Mutating a nanobody against the bactofilin CcmA

A phenylalanine on one of the target's strands offers its aromatic ring to the binder, in a site that also holds aliphatic side chains, a tyrosine and several charged groups. The target is CcmA, a bactofilin family protein from Paracoccaceae, and the sequence used here may be just one domain of it. The binder is a nanobody of 115 residues. However plausible they look, all structures and binding effects described here are predictions, not measurements.

Target sequence: MSNSSPAGKSVLASDLKITGDIVSKGSIEVMGEIDGSITADSVIVSHEGNVKGTIAAKTVDMRGSMNGKVDSGTLTLRSAAQVTAEVVYTTLSIESGAQVEGSFKIKKA

Starting nanobody: EVQLVESGGGLVQAGESLRLSCAASGSISGILEMGWYRQPPGKQREGVAAIVLEENRAYAESVKGRFAISKANAKNTVYLQMNSLRPEDTAVYYCKVLLGSVNYWGQGTQVTVSS

Structure prediction before any mutation:
Amino acid sequence: MSNSSPAGKSVLASDLKITGDIVSKGSIEVMGEIDGSITADSVIVSHEGNVKGTIAAKTVDMRGSMNGKVDSGTLTLRSAAQVTAEVVYTTLSIESGAQVEGSFKIKKA
Amino acid sequence: EVQLVESGGGLVQAGESLRLSCAASGSISGILEMGWYRQPPGKQREGVAAIVLEENRAYAESVKGRFAISKANAKNTVYLQMNSLRPEDTAVYYCKVLLGSVNYWGQGTQVTVSS
Repeated sequence: MSNSSPAGKSVLASDLKITGDIVSKGSIEVMGEIDGSITADSVIVSHEGNVKGTIAAKTVDMRGSMNGKVDSGTLTLRSAAQVTAEVVYTTLSIESGAQVEGSFKIKKA
Repeated sequence: EVQLVESGGGLVQAGESLRLSCAASGSISGILEMGWYRQPPGKQREGVAAIVLEENRAYAESVKGRFAISKANAKNTVYLQMNSLRPEDTAVYYCKVLLGSVNYWGQGTQVTVSS
């Protein structure tokens, strides 16, 4: 039987406010407020989530608010997303209603 | 369904310009992203330029300042103006449209830049 687990998922609850740098090899779901940087394999910013600073990940699923910079491979912008950022991406998926102000830059995979 | 037709490719000398066009037809209301990818000889397809959410322009760093993307809303047509072409820009250029959750691709048009 297998004893190994996949990389973990961290959920930053809606009442949490973090200032600083967050690093994970797994997934991070932001439901609270982050002021700083997030580096992970996968980041979800939930509808309640609010990130100011930098997100760097292979995948980013943006459902909430972002101000600063997003550097991702696959970026999904959901209908409630509110993004004011420099956005760097390889692949983009967008739902109608997403709002973005800032800049877009395409990067190589 | 959506059909994309690219045109404007060809053979040019380094330093010259080309303008590509991509006309979209079919059920095309609500385009979320429209733009261009390219596949250089022996390399993987890479993004070049796109219009995102109607007014946001995205460029690969290698073409920024030389290429300009524009859209004719009444015609559902996107253009790629390619100035100061280099041999490294040689590739098959593909139009892409994101509509709803689905990406649609054109058949490609060859651009060859000789020194």

Numbering runs sequentially along each chain, with no antibody scheme. That phenylalanine is target F104, and the nanobody's CDR2 residues V52, N56 and A58 lie against it. Binder L32, L53 and L98 rest on target I94, while framework residues E46 and E61 form salt bridges with target K108 and K105. Each candidate is made by mutating the template, meaning the best nanobody so far, and is compared with it.

1. The first candidate carries Y59F and G100P. In CDR2, Y59 makes a backbone-to-backbone hydrogen bond with target I106, and in CDR3, G100 grazes target I94. The pair is classified as affinity-reducing in the prediction, so the template stays. The candidate has no reliable pose to inspect. Proline may restrict a loop that needs to bend, or the tyrosine hydroxyl may matter, but the two effects cannot be separated.

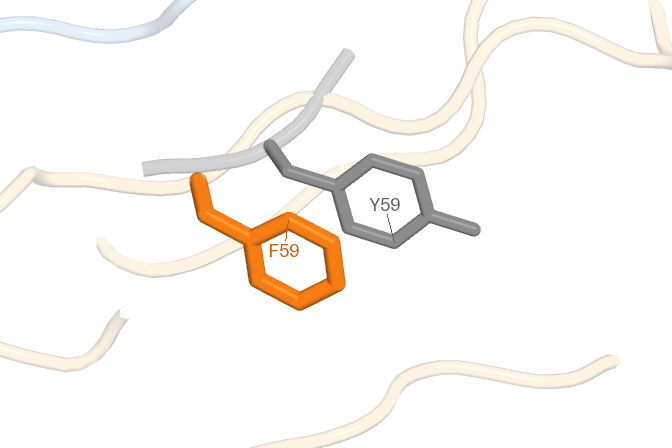
Y59F with no target residue near enough to draw, in close-up colours of gray for the old side chain, orange for the new and blue for any target residues. These views use one predicted model apiece and draw its polar contacts as dashes; the discussion ignores those that don't recur across predictions.

2. V52I and L98W enlarge two hydrophobic side chains. V52 lies against target L92 and F104, and L98, in CDR3, against target I94. With the template as the baseline, the pair lowers predicted affinity and is dropped. No convincing complex emerges. Tryptophan is much the larger change and may crowd the target's strand, though this candidate alone cannot assign blame.

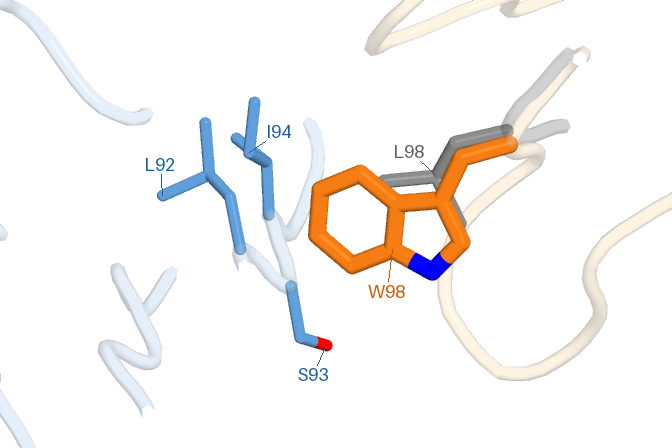
L98W laid onto the template's pose, beside target L92, S93 and I94.

3. E55R and N56F alter neighbours in CDR2. E55 has no lasting contact with the target, and N56 rests on target F104. In modelled binding, the candidate is far superior and becomes the template. R55 hydrogen-bonds to the backbone of target V100 and forms a salt bridge with target E101. F56 spreads over target V100, E101, G102 and F104, and binder E33 gains a hydrogen bond to target Y89. Reversing a charge near a glutamate and covering a nonpolar patch could both help, in shares that are unknown.

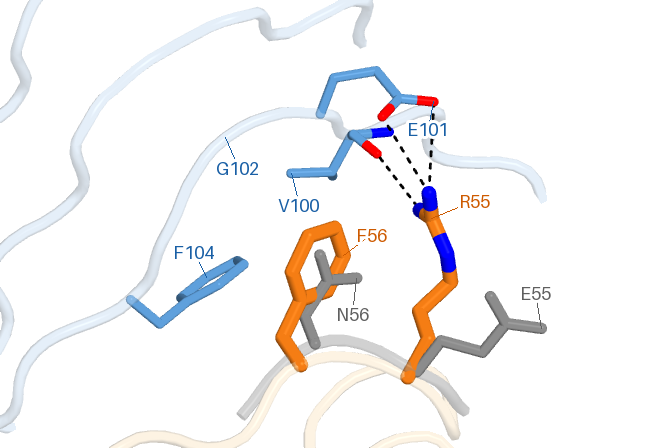
N56F and E55R with target V100, E101, G102 and F104.

4. Next come R55V and Y59E. R55 engages target V100 and E101, and Y59 bonds through its backbone to target I106. The predicted classification is strongly affinity-reducing, and neither mutation is kept. V55 makes no steady contact, and binder E33 loses its bond to target Y89, while E59 retains the backbone bond. Losing arginine's polar contacts is a likely cause, although replacing the tyrosine ring with a charge may contribute.

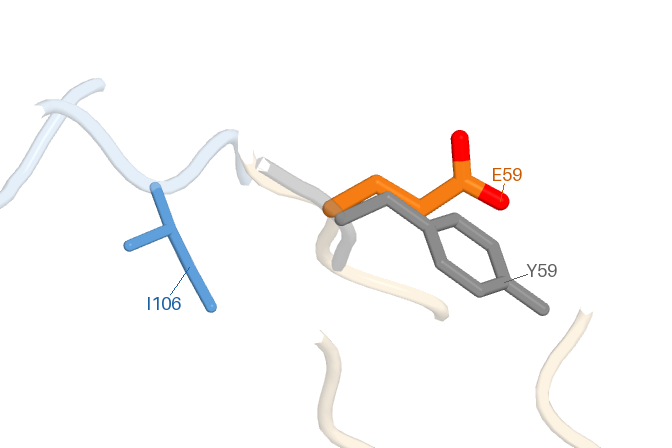
Y59E beside target I106.

5. F56R is tried alone, replacing the ring that covers target V100, E101, G102 and F104. Relative to the template, it sharply lowers computed affinity and is discarded. The model cannot place this candidate with confidence. Although target E101 is close by, a flexible, charged side chain is probably a poor substitute for a ring on this largely nonpolar patch.

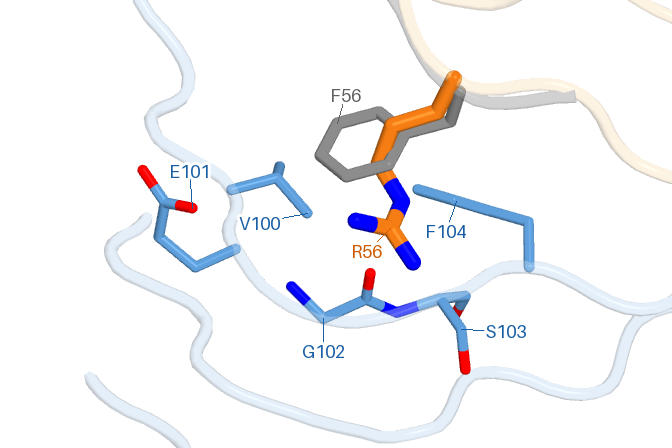
F56R laid onto the template's pose, with target V100 through F104.

6. This candidate combines A50T in CDR2 with K96N in CDR3. A50 only brushes target Y89 and I106, and binder K96 only brushes target L92. The pair is expected to make the binder far inferior to the template, which stands. No dependable pose results, and such light contacts do not explain the loss. Either residue might help to hold the binder's own loops in shape.

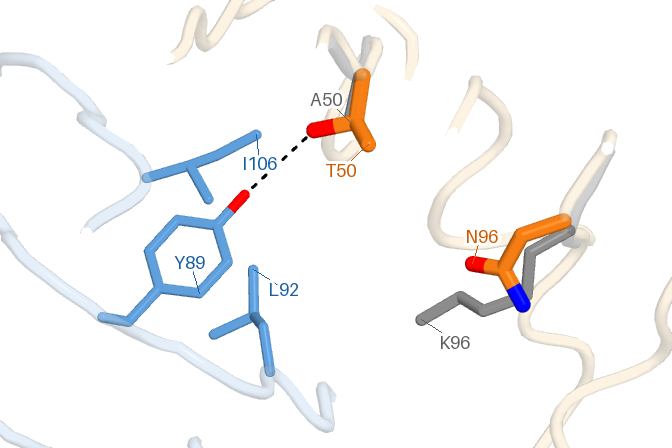
A50T and K96N near target Y89, L92 and I106.

7. A50S and A58T each put a hydroxyl-bearing residue in place of a CDR2 alanine. A50 skims target Y89 and I106, whereas A58 nestles among target Y89, F104 and I106. The prediction classes the candidate as strongly affinity-reducing, and it is set aside. Its placement on the target is uncertain. There may be little room here for extra atoms, and no partner for a hydroxyl, but neither mutation is tested alone.

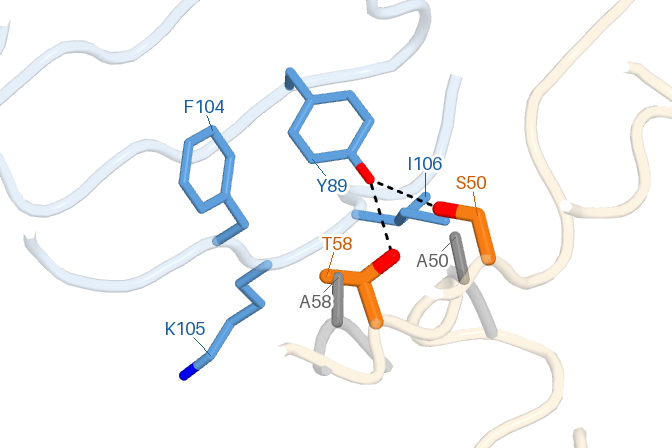
A58T and A50S with target Y89, F104, K105 and I106.

8. V52I returns by itself, at the position that contacts target L92 and F104. Against the template, it raises predicted affinity and is carried forward. I52 keeps both contacts and also reaches target Y89, although binder E33 loses its hydrogen bond to that tyrosine. The added carbon probably fills spare hydrophobic space. This casts suspicion on L98W in candidate 2, with the caveat that the template has since changed.

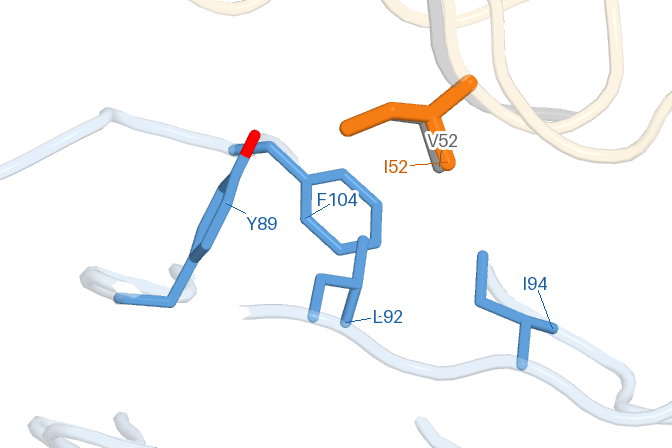
V52I among target Y89, L92, I94 and F104.

9. F56V is paired with Y59M. F56 covers target V100 through G102 as well as F104, and Y59 has its backbone bond to target I106. For binding, the candidate is predicted to be far inferior, so the template is unchanged. V56 holds only target V100 and F104, and binder I52 slips off target Y89. M59 bonds through its backbone to both target F104 and I106, and binder L32 gains target S96. These additions apparently cannot offset the reduced packing, though either mutation could be responsible.

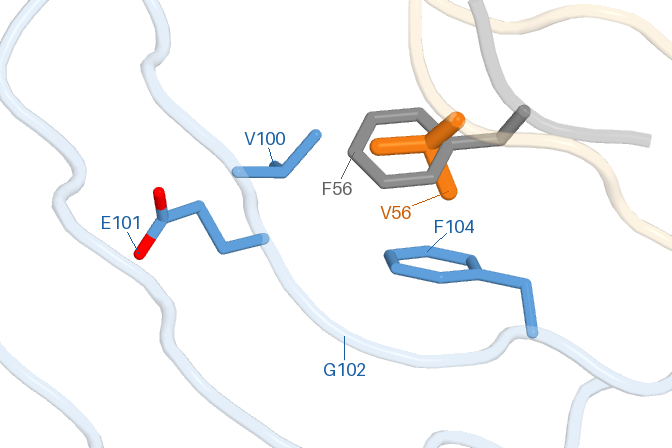
F56V with target V100, E101, G102 and F104.

10. R57E reverses the charge of a CDR2 residue that makes only glancing contact with target F104. Its predicted classification is affinity-neutral, and the template keeps R57. E57 is just as marginal a contact. The side chain probably points away from the interface, where its charge matters little.

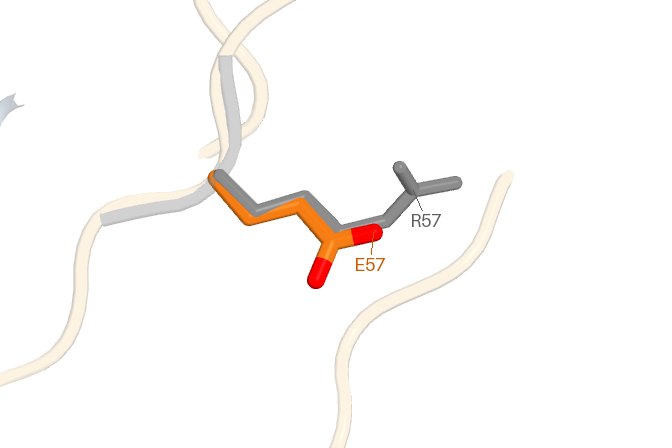
R57E, with no target residue close enough to be drawn.

11. I52L swaps isomers at the position touching target Y89, L92 and F104. Compared with the template, it lowers modelled affinity and is not retained. L52 touches the same residues, so the contacts do not account for the difference. Shape may: isoleucine branches next to the backbone, and perhaps fits this space more snugly than leucine does.

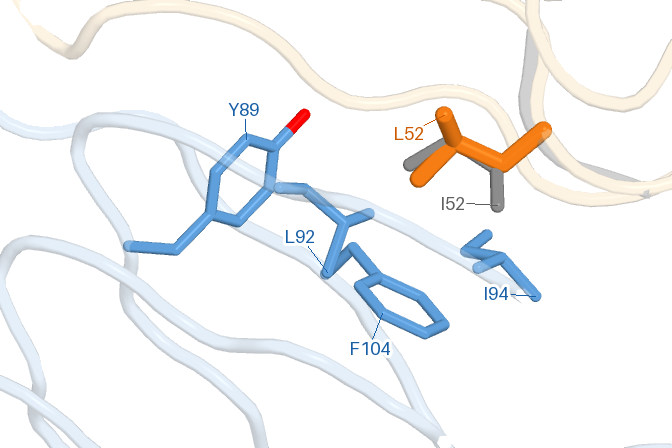
I52L among target Y89, L92, I94 and F104.

12. F56M and L98A are made together. F56 spans target V100, E101, G102 and F104, and in this template L98 leans on target S93. The resulting binder is computed to be inferior to the template and is dropped. M56 no longer reaches target G102, and A98 has no consistent contact at all. Both mutations remove packing surface, so both may share in the loss.

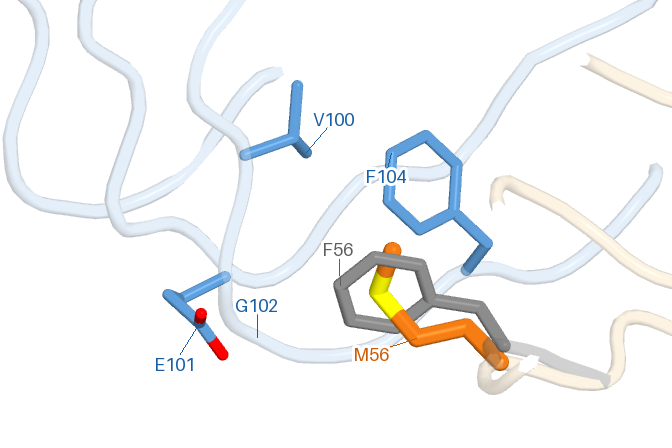
F56M with target V100, E101, G102 and F104.

13. R55Y replaces the arginine, whose contact in this template is a hydrogen bond to the backbone of target V100. The mutation is predicted to be strongly affinity-reducing, and R55 stays. Y55 finds no stable partner, much like V55 in candidate 4. This single change suggests that bulk is not enough here, and that arginine's reach, hydrogen-bond donors and positive charge near target E101 are what count.

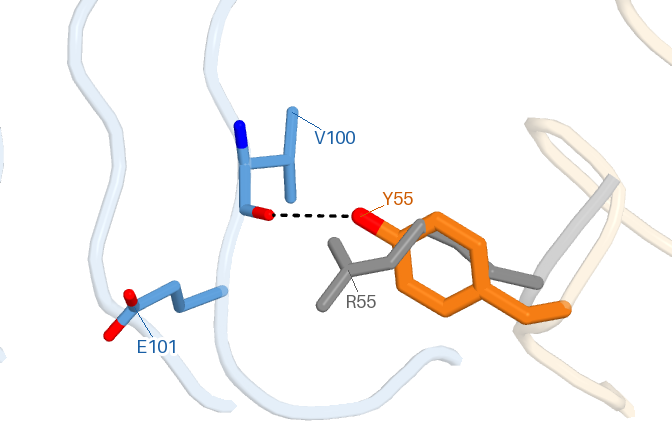
R55Y near target V100 and E101.

14. F56H puts a smaller, polar ring in place of the one lying over target V100, E101, G102 and F104. With the template as the reference, it lowers expected affinity and is rejected. H56 hydrogen-bonds to the backbone of target V100 but packs only against target F104. The new bond seems not to repay the lost coverage, so being aromatic is probably insufficient without phenylalanine's size and nonpolar character.

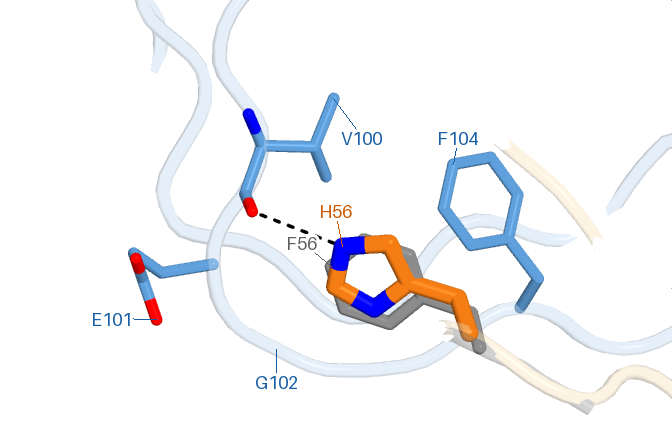
F56H with target V100, E101, G102 and F104.

15. R57H revisits the residue that just grazes target F104. In predicted binding, the candidate is on par with the template, which remains in place. H57 also makes only a faint contact. Arginine, glutamate and histidine all fare about the same, which suggests that the target asks little of this side chain.

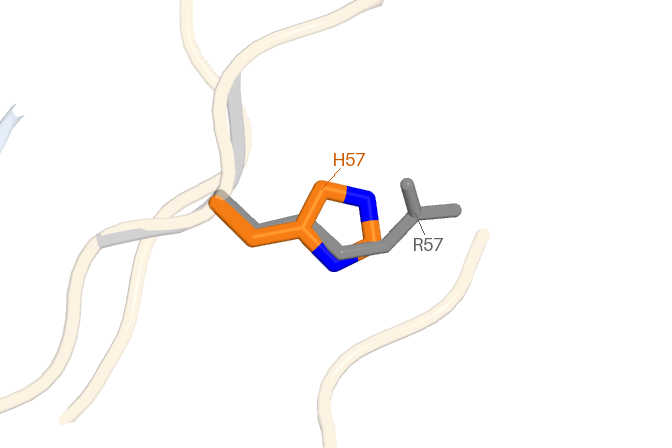
R57H, with no target residue within drawing range.

16. L98M and G100S both lie in CDR3, where L98 rests on target S93 and G100 scarcely reaches target I94. The prediction classes the pair as affinity-enhancing, and it enters the template. M98 contacts target S93 and I94, and S100 hydrogen-bonds to the backbone of target S96. Binder S101 gains a hydrogen bond to target S93 and a backbone-to-backbone bond with target I94, while binder L32 extends to target S96. The loop appears to settle along the target's strand, though neither mutation can take sole credit.

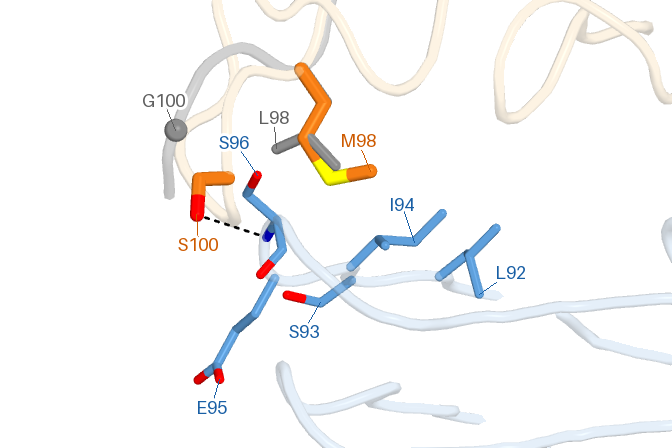
L98M and G100S along target L92 through S96.

17. L32F in CDR1 is combined with A50K. L32 lies across target I94, E95 and S96, and A50 lightly touches target Y89 and I106. Judged against the template, the pair greatly lowers predicted affinity and is abandoned. No trustworthy pose is found. Either larger side chain could crowd the interface. Every candidate that changes A50 fares badly, but each also carries a second mutation.

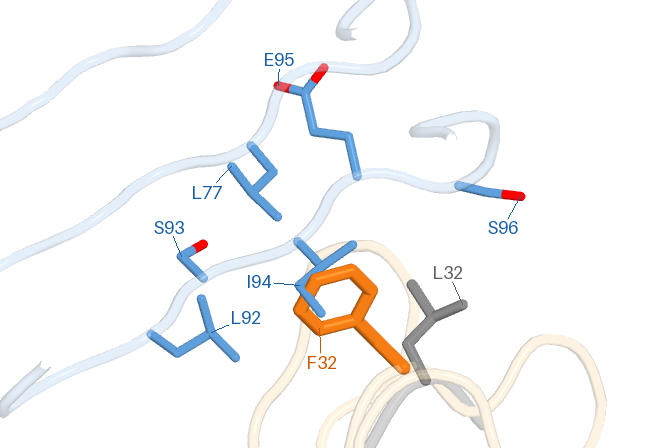
L32F laid onto the template's pose, with target L77 and L92 through S96.

18. L53R changes the CDR2 leucine that sits against target I94 and V100. The model makes this binder far inferior to the template, so L53 is retained. R53 still touches target I94 and hydrogen-bonds to the backbone of target S96 and A98, but it leaves target V100. Binder S100 and S101 also lose their hydrogen bonds to target S93, I94 and S96. Arginine probably gives up hydrophobic packing and displaces CDR3, so its new bonds come at a high price.

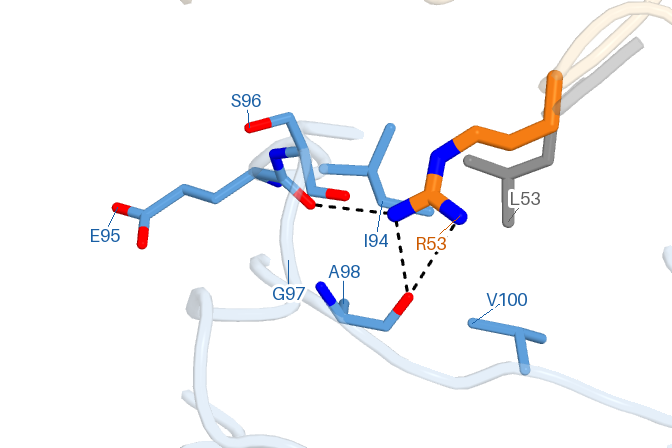
L53R with target I94 through A98 and V100.

19. F56I comes with the reversion S100G. F56 covers target V100, E101, G102 and F104, and S100 bonds to the backbone of target S96. The pair is predicted to be affinity-reducing and is not adopted. I56 touches only target V100 and F104, and G100 merely brushes target I94. Binder R55 loses its salt bridge with target E101, and binder S101 loses its bonds to target S93 and I94. This hints that S100 supports the CDR3 network, although F56I is not ruled out as the cause.

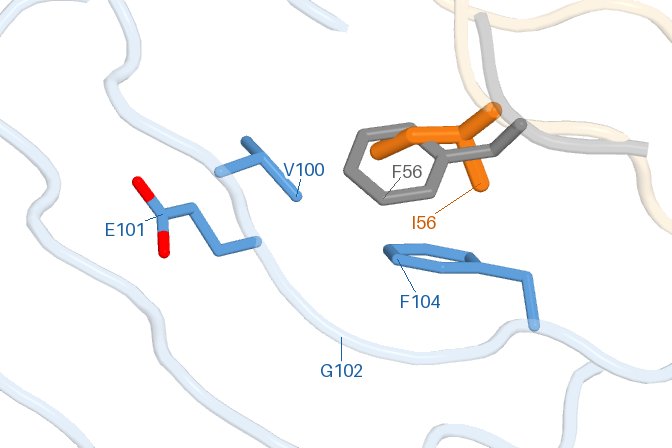
F56I with target V100, E101, G102 and F104.

The best design overall is candidate 16, which carries V52I, E55R, N56F, L98M and G100S. It is predicted to bind far better than the starting nanobody, and its interface is modelled with confidence.

Final nanobody: EVQLVESGGGLVQAGESLRLSCAASGSISGILEMGWYRQPPGKQREGVAAIILERFRAYAESVKGRFAISKANAKNTVYLQMNSLRPEDTAVYYCKVMLSSVNYWGQGTQVTVSS

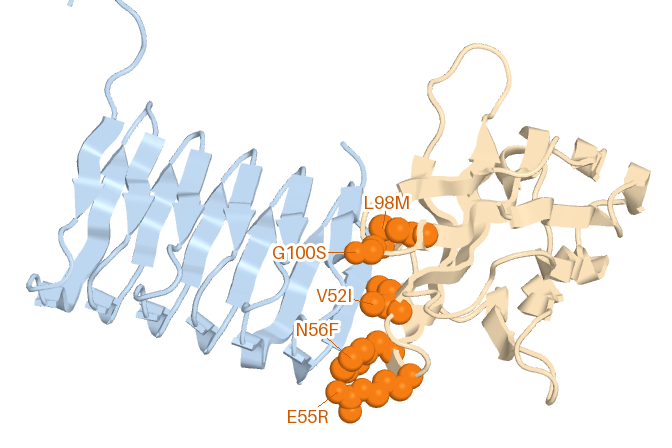
The whole final complex, with the target in pale blue, the binder in pale orange and the side chains that differ from the start as orange spheres.

For this target, the predictions favor a closely fitted hydrophobic CDR2 with polar contacts beside it. Around target F104, they prefer isoleucine at binder position 52 and a broad, nonpolar phenylalanine at 56. Position 55 does best with arginine, which reaches the backbone of target V100 and the charge of target E101, and position 53 with leucine against target I94 and V100. Along target S93 to S96, the favored arrangement has binder L32 and a flexible M98 for packing, and the small serines S100 and S101 for hydrogen bonds.

The predictions argue against arginine at binder positions 53 and 56, histidine at 56, leucine at 52 and tyrosine at 55. On weaker evidence from paired mutations, they also favor keeping the small A50 and A58, keeping K96 and the Y59 that pairs with target I106, and avoiding aliphatic replacements at 56, bulky rings at 32 and 98, and proline at 100. Position 57 appears tolerant. Above all, they discourage trading well-fitted hydrophobic packing for an extra hydrogen bond.